Edits to a minibinder against ribose-5-phosphate isomerase A

The target is ribose-5-phosphate isomerase A from Vibrio nigripulchritudo, possibly just one domain of it: MSPRRELSYHQTLSELVCHALLHLLSHVSMRSRFVPTATRNDILVKYLKPRLRDPALSSVKKDIKSMIAIGRHSTGNLERKLYAIQDLAAKALARPMDKLCTVLEHLQQHNGIDSQVFSQGKLSKPNVVYLMESDIEATVASVVSGSSPIPLLVAPSSVNAVTSSLEKLGGVSVEMKGLLPQYELERLDLHL

We start from this 63-residue minibinder: MYEPIYKLMKKKSPRKARRFLRVVLEQFGAYNPDVYRFVRMLLRLFGLDRDDEDDEDDEDDED

Predicted structure:
Amino acid sequence: MSPRRELSYHQTLSELVCHALLHLLSHVSMRSRFVPTATRNDILVKYLKPRLRDPALSSVKKDIKSMIAIGRHSTGNLERKLYAIQDLAAKALARPMDKLCTVLEHLQQHNGIDSQVFSQGKLSKPNVVYLMESDIEATVASVVSGSSPIPLLVAPSSVNAVTSSLEKLGGVSVEMKGLLPQYELERLDLHL
Amino acid sequence: MYEPIYKLMKKKSPRKARRFLRVVLEQFGAYNPDVYRFVRMLLRLFGLDRDDEDDEDDEDDED
Repeated sequence: MSPRRELSYHQTLSELVCHALLHLLSHVSMRSRFVPTATRNDILVKYLKPRLRDPALSSVKKDIKSMIAIGRHSTGNLERKLYAIQDLAAKALARPMDKLCTVLEHLQQHNGIDSQVFSQGKLSKPNVVYLMESDIEATVASVVSGSSPIPLLVAPSSVNAVTSSLEKLGGVSVEMKGLLPQYELERLDLHL
Repeated sequence: MYEPIYKLMKKKSPRKARRFLRVVLEQFGAYNPDVYRFVRMLLRLFGLDRDDEDDEDDEDDED
């Protein structure tokens, strides 16, 4: 098997497993009671069965059959199998969202600077970094470091604290873009 | 894996989003530290980490 075909197989399998687990957890989150293994297996099997006919998943069809068999066994634990597959596929990758999480955690843990989604009509607080929801969504969707900066919106009184904190962190840079007078917030462009 | 979590969160009301993210944090996050970290950040960014934890009283027949 060529290295490129092997990578595509593993990516397909990892994505399938992730979506199956999230389907399960979405169902679990709607229940107020403990969800036993047999019910978790049934939810996962019902999710996986239609995927046997999906042409985009032809490369993992044998794996889907194996997973369904585990979920139908009276003592099987399909959920644990899926987490094991996910763990094997996990790689240390510095995705843009990983870098953003590092930045926001640093600000909070070392300077007491919180982070929030910007909400028009709310009073801005000092010691809070605001992000536009559209920028969060774009960062979440990115798989490689982008060339686009991430705007951080901060109260003028907090600009020095934020910039000093990020200089200590290193590996990122901040570009001052000026005051947004309609919000009374300074725009700082974060370059990851 | 981040985008599917985010999209599922956005499909839900704030109360259901918090419940979903807490389950993902506790159960998926136990097996994947990157998921744990990301979901904690989502809860904080969207103000979902400070609500009371009394969802255990909900009925069990929701799908």

The site is mostly helical. The binder's second helix lies against the target's Leu21, Leu22, Leu25 and Tyr83, its third runs past Cys101 and Glu105 to a strand bearing Val117, and its first bridges the two regions. Every structure and every change in binding here is predicted, not measured. Edited positions are always the binder's, and the residues they contact are the target's.

We begin with M1P and N32L, and this candidate is predicted to bind far more tightly than the starting design. Both positions lie in loops and previously only grazed the target. Now Pro1 sits against Cys18, Gln86 and Arg95, and Leu32 against Tyr83 and Gln86. Better nonpolar packing plausibly outweighs the hydrogen bonds lost elsewhere, to the target's Ser26, Ser29 and Glu133. Both edits carry forward as the running best.

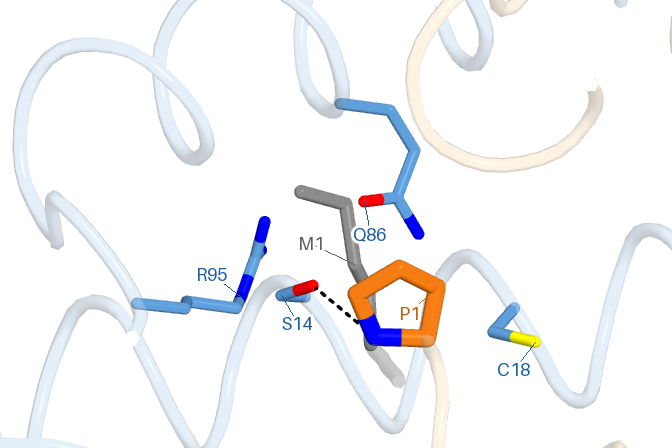
M1P beside the target's Cys18, Gln86 and Arg95, with the old side chain gray, the new one orange and target residues blue. Only one of the repeated predictions is pictured each time, with dashes for its possible hydrogen bonds; the text follows the consensus of the predictions, so the two can differ.

Per the model, R37H with F38L, both in the third helix, probably lowers affinity sharply. Arg37 had a hydrogen bond to Thr102 and a salt bridge with Glu105, while Phe38 covered Met97 and Val140. No reliable pose emerges, so we can only infer that histidine lacks the reach and charge, or leucine the bulk.

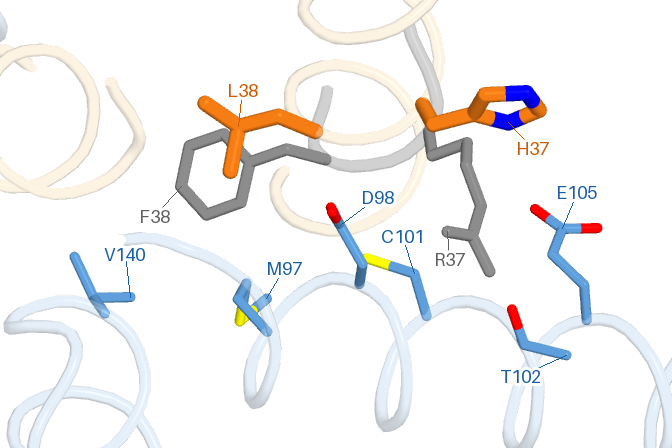
R37H and F38L with the target's Met97, Thr102, Glu105 and Val140.

Relative to the running best, the candidate with Y6F, F20M and R44Q, one edit per helix, seems to disfavor complex formation strongly. Tyr6 lay on Glu137 and Val140, Phe20 lay on Leu22, and Arg44 hydrogen-bonded to Gln108. A hydroxyl, a ring and a charge disappear together, and with the binder's placement uncertain we cannot separate their effects.

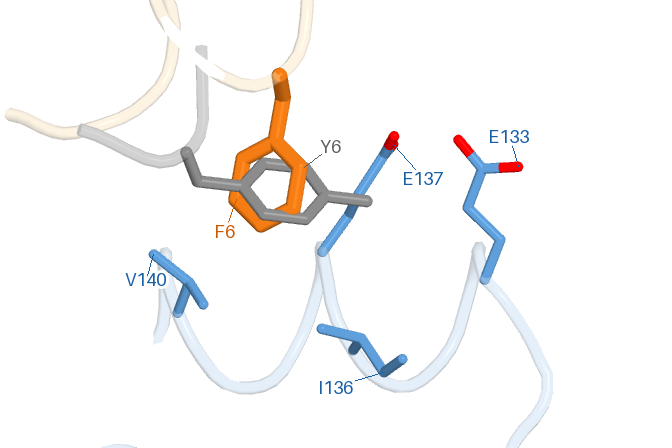
Y6F near the target's Ile136, Glu137 and Val140.

Against the target, the Y2H and R37E form is predicted to perform far worse than the running best. Tyr2, in the first helix, rested along Arg95, Met97 and Asp98, hydrogen-bonding to the aspartate. Histidine may fall short there, and Glu37 would offer Glu105 a like charge in place of a salt bridge. No dependable pose is available to check either idea.

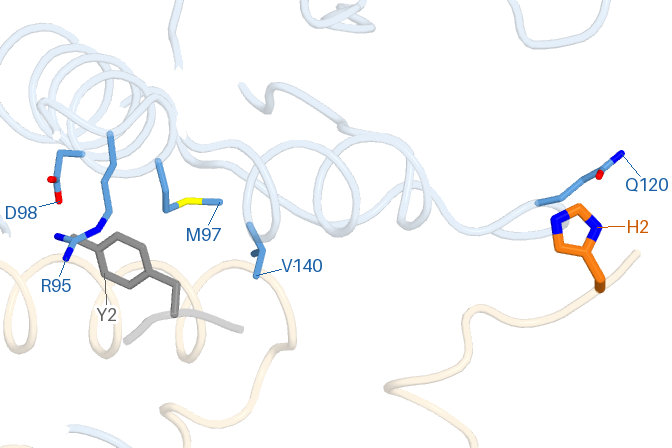
Y2H, laid onto the earlier design's pose, near the target's Arg95, Met97 and Asp98.

With D34N and F46L in the third helix, the binder is expected to bind about as well as the running best. Asp34 paired with Arg95 but also sat near the negative Asp98, so neutral asparagine may give up an attraction and a repulsion together. Leu46 keeps phenylalanine's contact with Val117 but loses Glu133. Neither edit is kept.

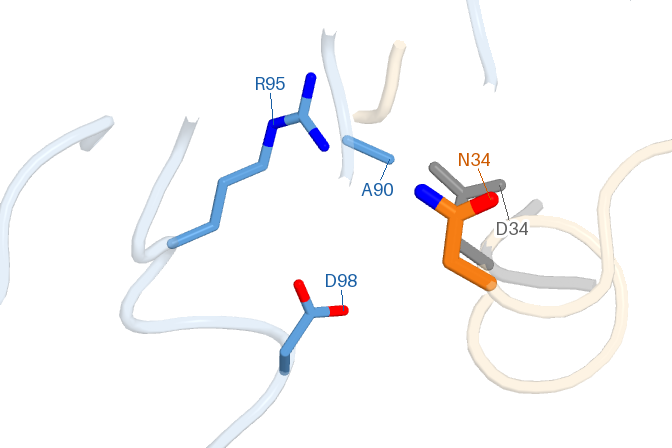
D34N with the target's Ala90, Arg95 and Asp98.

The model suggests that Y6L, K10V and Y31Q together greatly reduce affinity. They remove the first helix's ring over Glu137 and Val140, its salt bridge to Glu133, and the second helix's ring against Tyr83. The smaller replacements plausibly leave these surfaces poorly covered, though the model cannot place this candidate with any certainty.

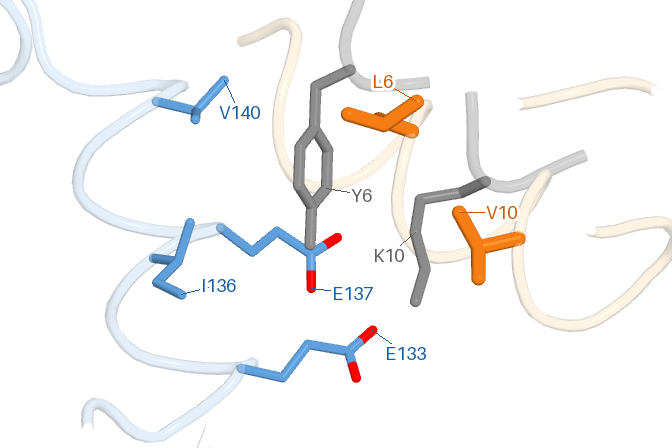
Y6L and K10V, laid onto the earlier design's pose, near the target's Glu133, Glu137 and Val140.

Compared with the running best, F28W, Y31W and F46Y seem to favor the complex. In the second helix, Trp28 keeps Leu21, Leu22 and Tyr83 and trades Leu25 for Cys18, while Trp31 adds Arg80 to its contact with Tyr83. Tyr46 stays on Val117 and gains a hydrogen bond to Glu133. Broader rings and a well-placed hydroxyl could each contribute. All three join Pro1 and Leu32 in the new running best.

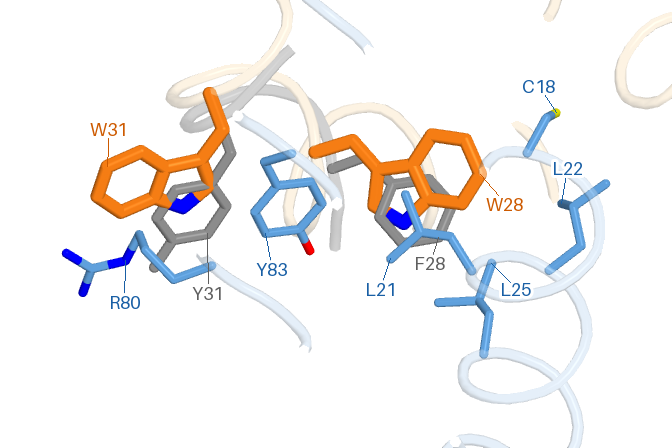
F28W and Y31W among the target's Cys18, Leu21, Leu22, Arg80 and Tyr83.

The P4E, L25M and L32S form does far worse in the prediction. Pro4, in the first helix, touched Cys18 and His19, and Leu32 touched Tyr83 and Gln86. Neither polar replacement holds a steady contact, and binder position 25 has none before or after. The binder shifts and Pro1 loses its partners too, suggesting that nonpolar packing helps seat this end.

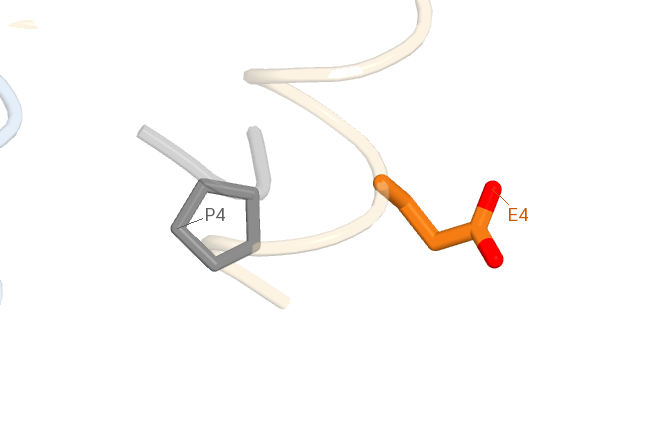
P4E, with the old binder laid onto the new pose and no target residue close enough to draw.

As for R37K with Y46N, this candidate is predicted to bind more loosely. Lys37 keeps the hydrogen bond to Thr102 but loses the Glu105 salt bridge and the packing along Cys101 and Thr102. Asn46 hardly reaches Val117 or Glu133. Both replacements appear too small to do everything their predecessors did.

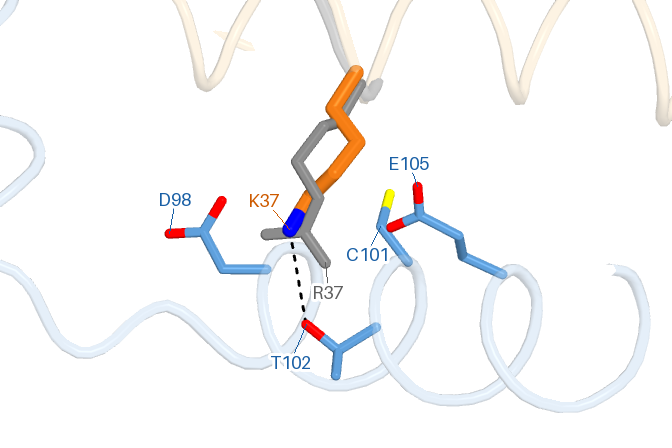
R37K beside the target's Cys101, Thr102 and Glu105.

According to the model, P1K, L8I and R37K probably cut affinity heavily. Lys1 still meets Cys18 and Gln86 but brings a positive charge close to Arg95. Ile8, in the first helix, touches Leu22 as leucine did. This time Lys37 keeps Glu105 and loses Cys101 and Thr102, which suggests that lysine cannot span the partners that arginine's broad guanidinium group serves at once.

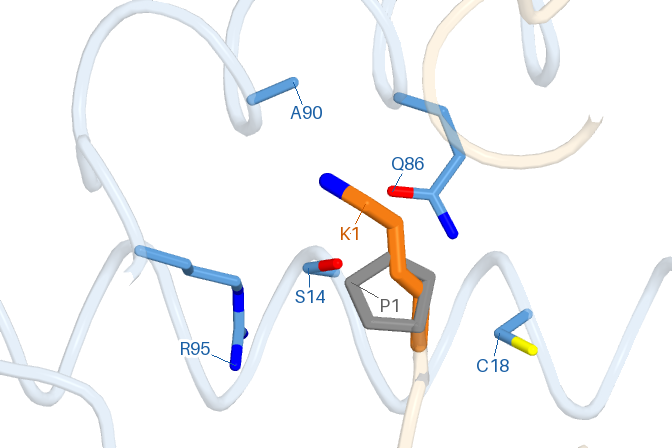
P1K near the target's Cys18, Gln86 and Arg95.

Next to the running best, Y2I with E3F seems to work strongly against complex formation. Isoleucine cannot supply Tyr2's hydrogen bond to Asp98, and phenylalanine puts a bulky ring where the neighboring Glu3 lay against Val140 and Ala141. Either could be costly, but no trustworthy pose shows what happens.

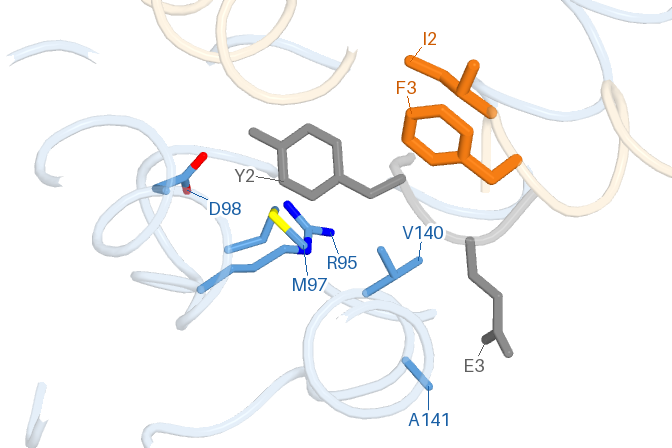
Y2I and E3F, laid onto the earlier design's pose, near the target's Asp98, Val140 and Ala141.

The I5Q and Y46W form is computed to perform far below the running best. Ile5 only brushed Cys18 and Leu22, though it might also support the binder's own fold. Tryptophan removes the hydroxyl that Tyr46 offered Glu133 and may be too large beside Val117. These remain guesses, since the pose is unresolved.

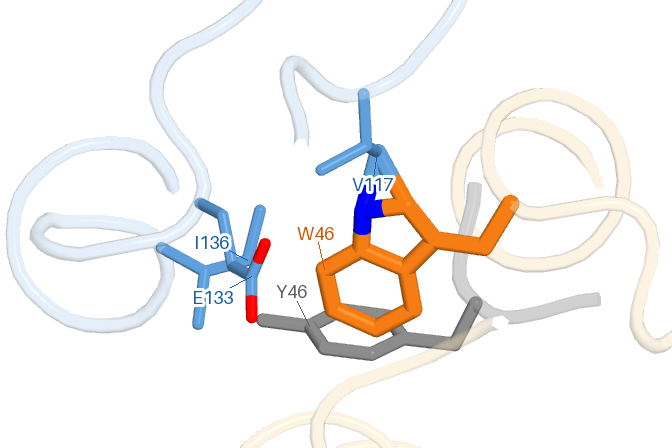
Y46W with the target's Val117, Glu133 and Ile136.

With P1M and W31Y, both returns to starting residues, the binder is predicted to bind much like the running best. Met1 touches Cys18 and Gln86 but not Arg95, and the binder's Trp28 loses Cys18. Tyr31 keeps Arg80 and Tyr83 and adds a hydrogen bond to Arg80, so either ring seems suitable there. The running best stays.

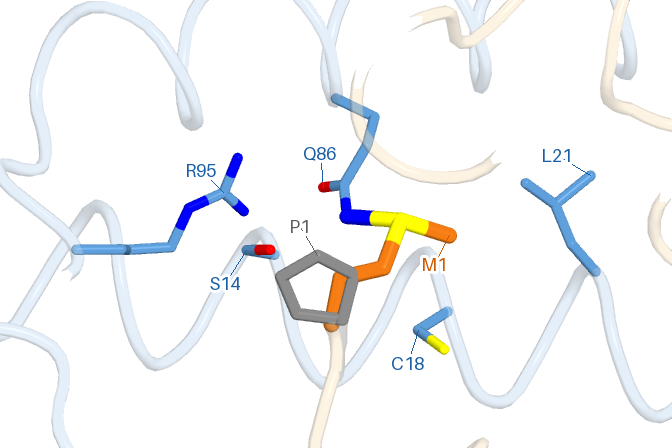
P1M among the target's Cys18, Gln86 and Arg95.

Per the model, V24F with Y46H probably weakens binding greatly. Yet Phe24, in the second helix, settles on Leu22 and Leu25, where valine only grazed Leu25, and His46 keeps tyrosine's contacts and hydrogen bond. Nearby, the binder's Gln27 loses a backbone hydrogen bond with Tyr83 and Trp28 loses Cys18, but the first helix gains contacts. The contacts do not explain so large a drop.

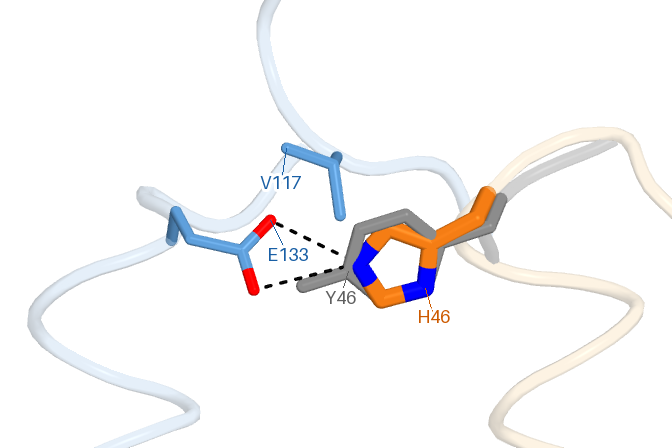
Y46H beside the target's Val117 and Glu133.

Relative to the running best, Y6V, W28F and R44N seem to disfavor the complex. Val6 keeps Val140 but no longer covers Ile136 or Glu137. Phe28 regains Leu25 and gives up Cys18 and Leu22. Asn44 exchanges arginine's contact with Gln108 and salt bridge with Asp114 for hydrogen bonds to Asp114 and Ser115. Shrinking these side chains may cost more than the new bonds repay.

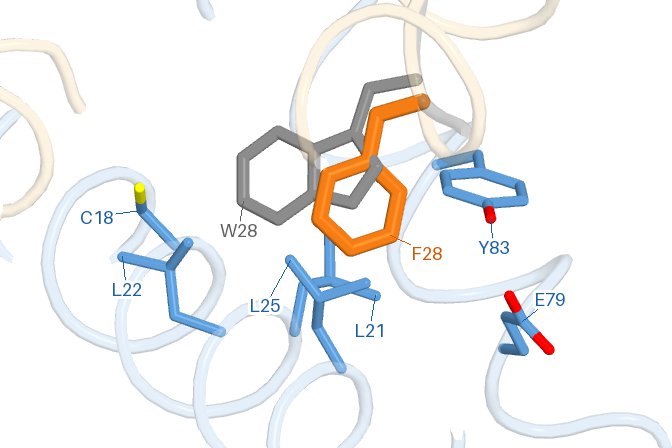
W28F among the target's Cys18, Leu21, Leu22, Leu25 and Tyr83.

The P1M and M41L form is expected to perform on a par with the running best. Met1 again lacks proline's contact with Arg95, while Leu41, in the third helix, covers Cys101 and Leu104 just as methionine did. Neither edit is kept. This second tie with Met1 hints that Leu32 mattered more than Pro1 in our first candidate, though it was never tested alone.

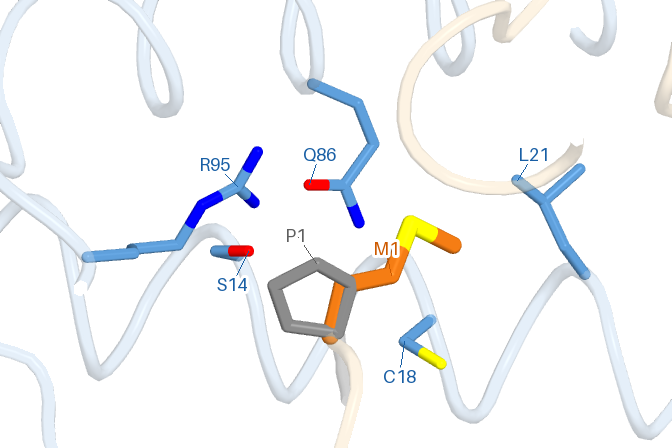
P1M with the target's Ser14, Cys18, Gln86 and Arg95.

With V23A, L32N and D34S, the binder is predicted to bind far more loosely. Ala23, in the second helix, touches Ser29 instead of Leu25. Ser34 removes a negative charge near Asp87 and Asp98 but makes little contact. Asn32 lets go of Tyr83 and Gln86, and Pro1 loses its partners, as happened with Ser32. That repetition suggests that leucine helps anchor this end.

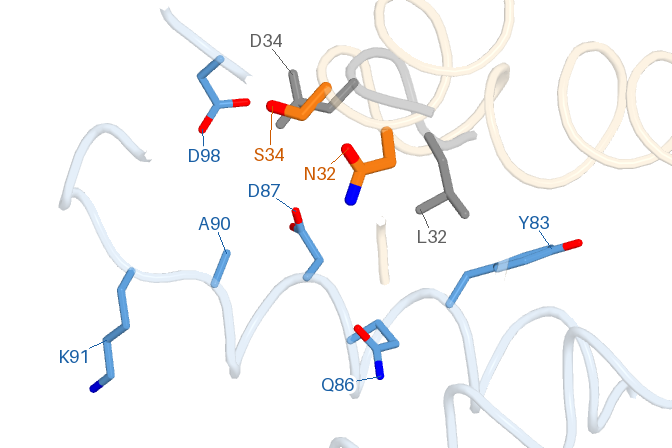
L32N and D34S near the target's Tyr83, Gln86, Asp87 and Asp98.

The best design overall carries M1P, F28W, Y31W, N32L and F46Y. It is predicted to bind far better than the start, with a confidently modelled interface: PYEPIYKLMKKKSPRKARRFLRVVLEQWGAWLPDVYRFVRMLLRLYGLDRDDEDDEDDEDDED

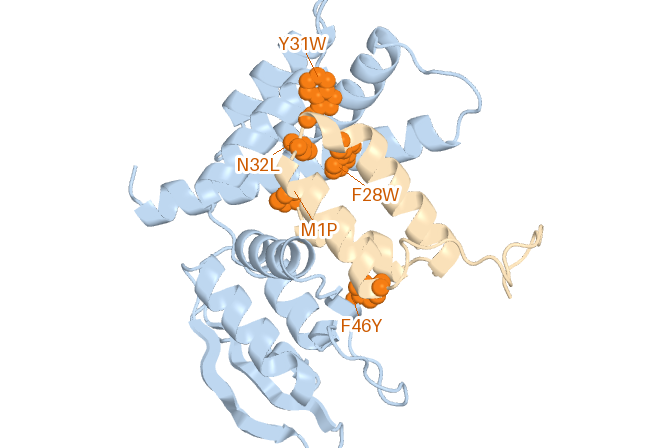
The whole final complex, with the target pale blue, the binder pale orange and the side chains that differ from the start as orange spheres.

So what does this target want? Because the edits came in groups, each preference is an inference. Around the target's Cys18, Leu21, Leu22, Tyr83 and Gln86, the predictions favor broad nonpolar cover, with tryptophan at binder position 28, an aromatic ring at 31 and leucine at 32. Along its acidic residues, they favor long side chains with matching ends: Tyr2 for Asp98, Arg37 for Glu105, Arg44 for Asp114, and Lys10 and Tyr46 for Glu133. The binder's Tyr6 and Phe38 cover the target's Val140, and proline or methionine serves at position 1, as does methionine or leucine at 41.

The predictions argue against small polar residues at binder position 32, a positive charge facing the target's Arg95, smaller replacements for the binder's Tyr2 or Tyr6, and giving up Arg37, even for lysine.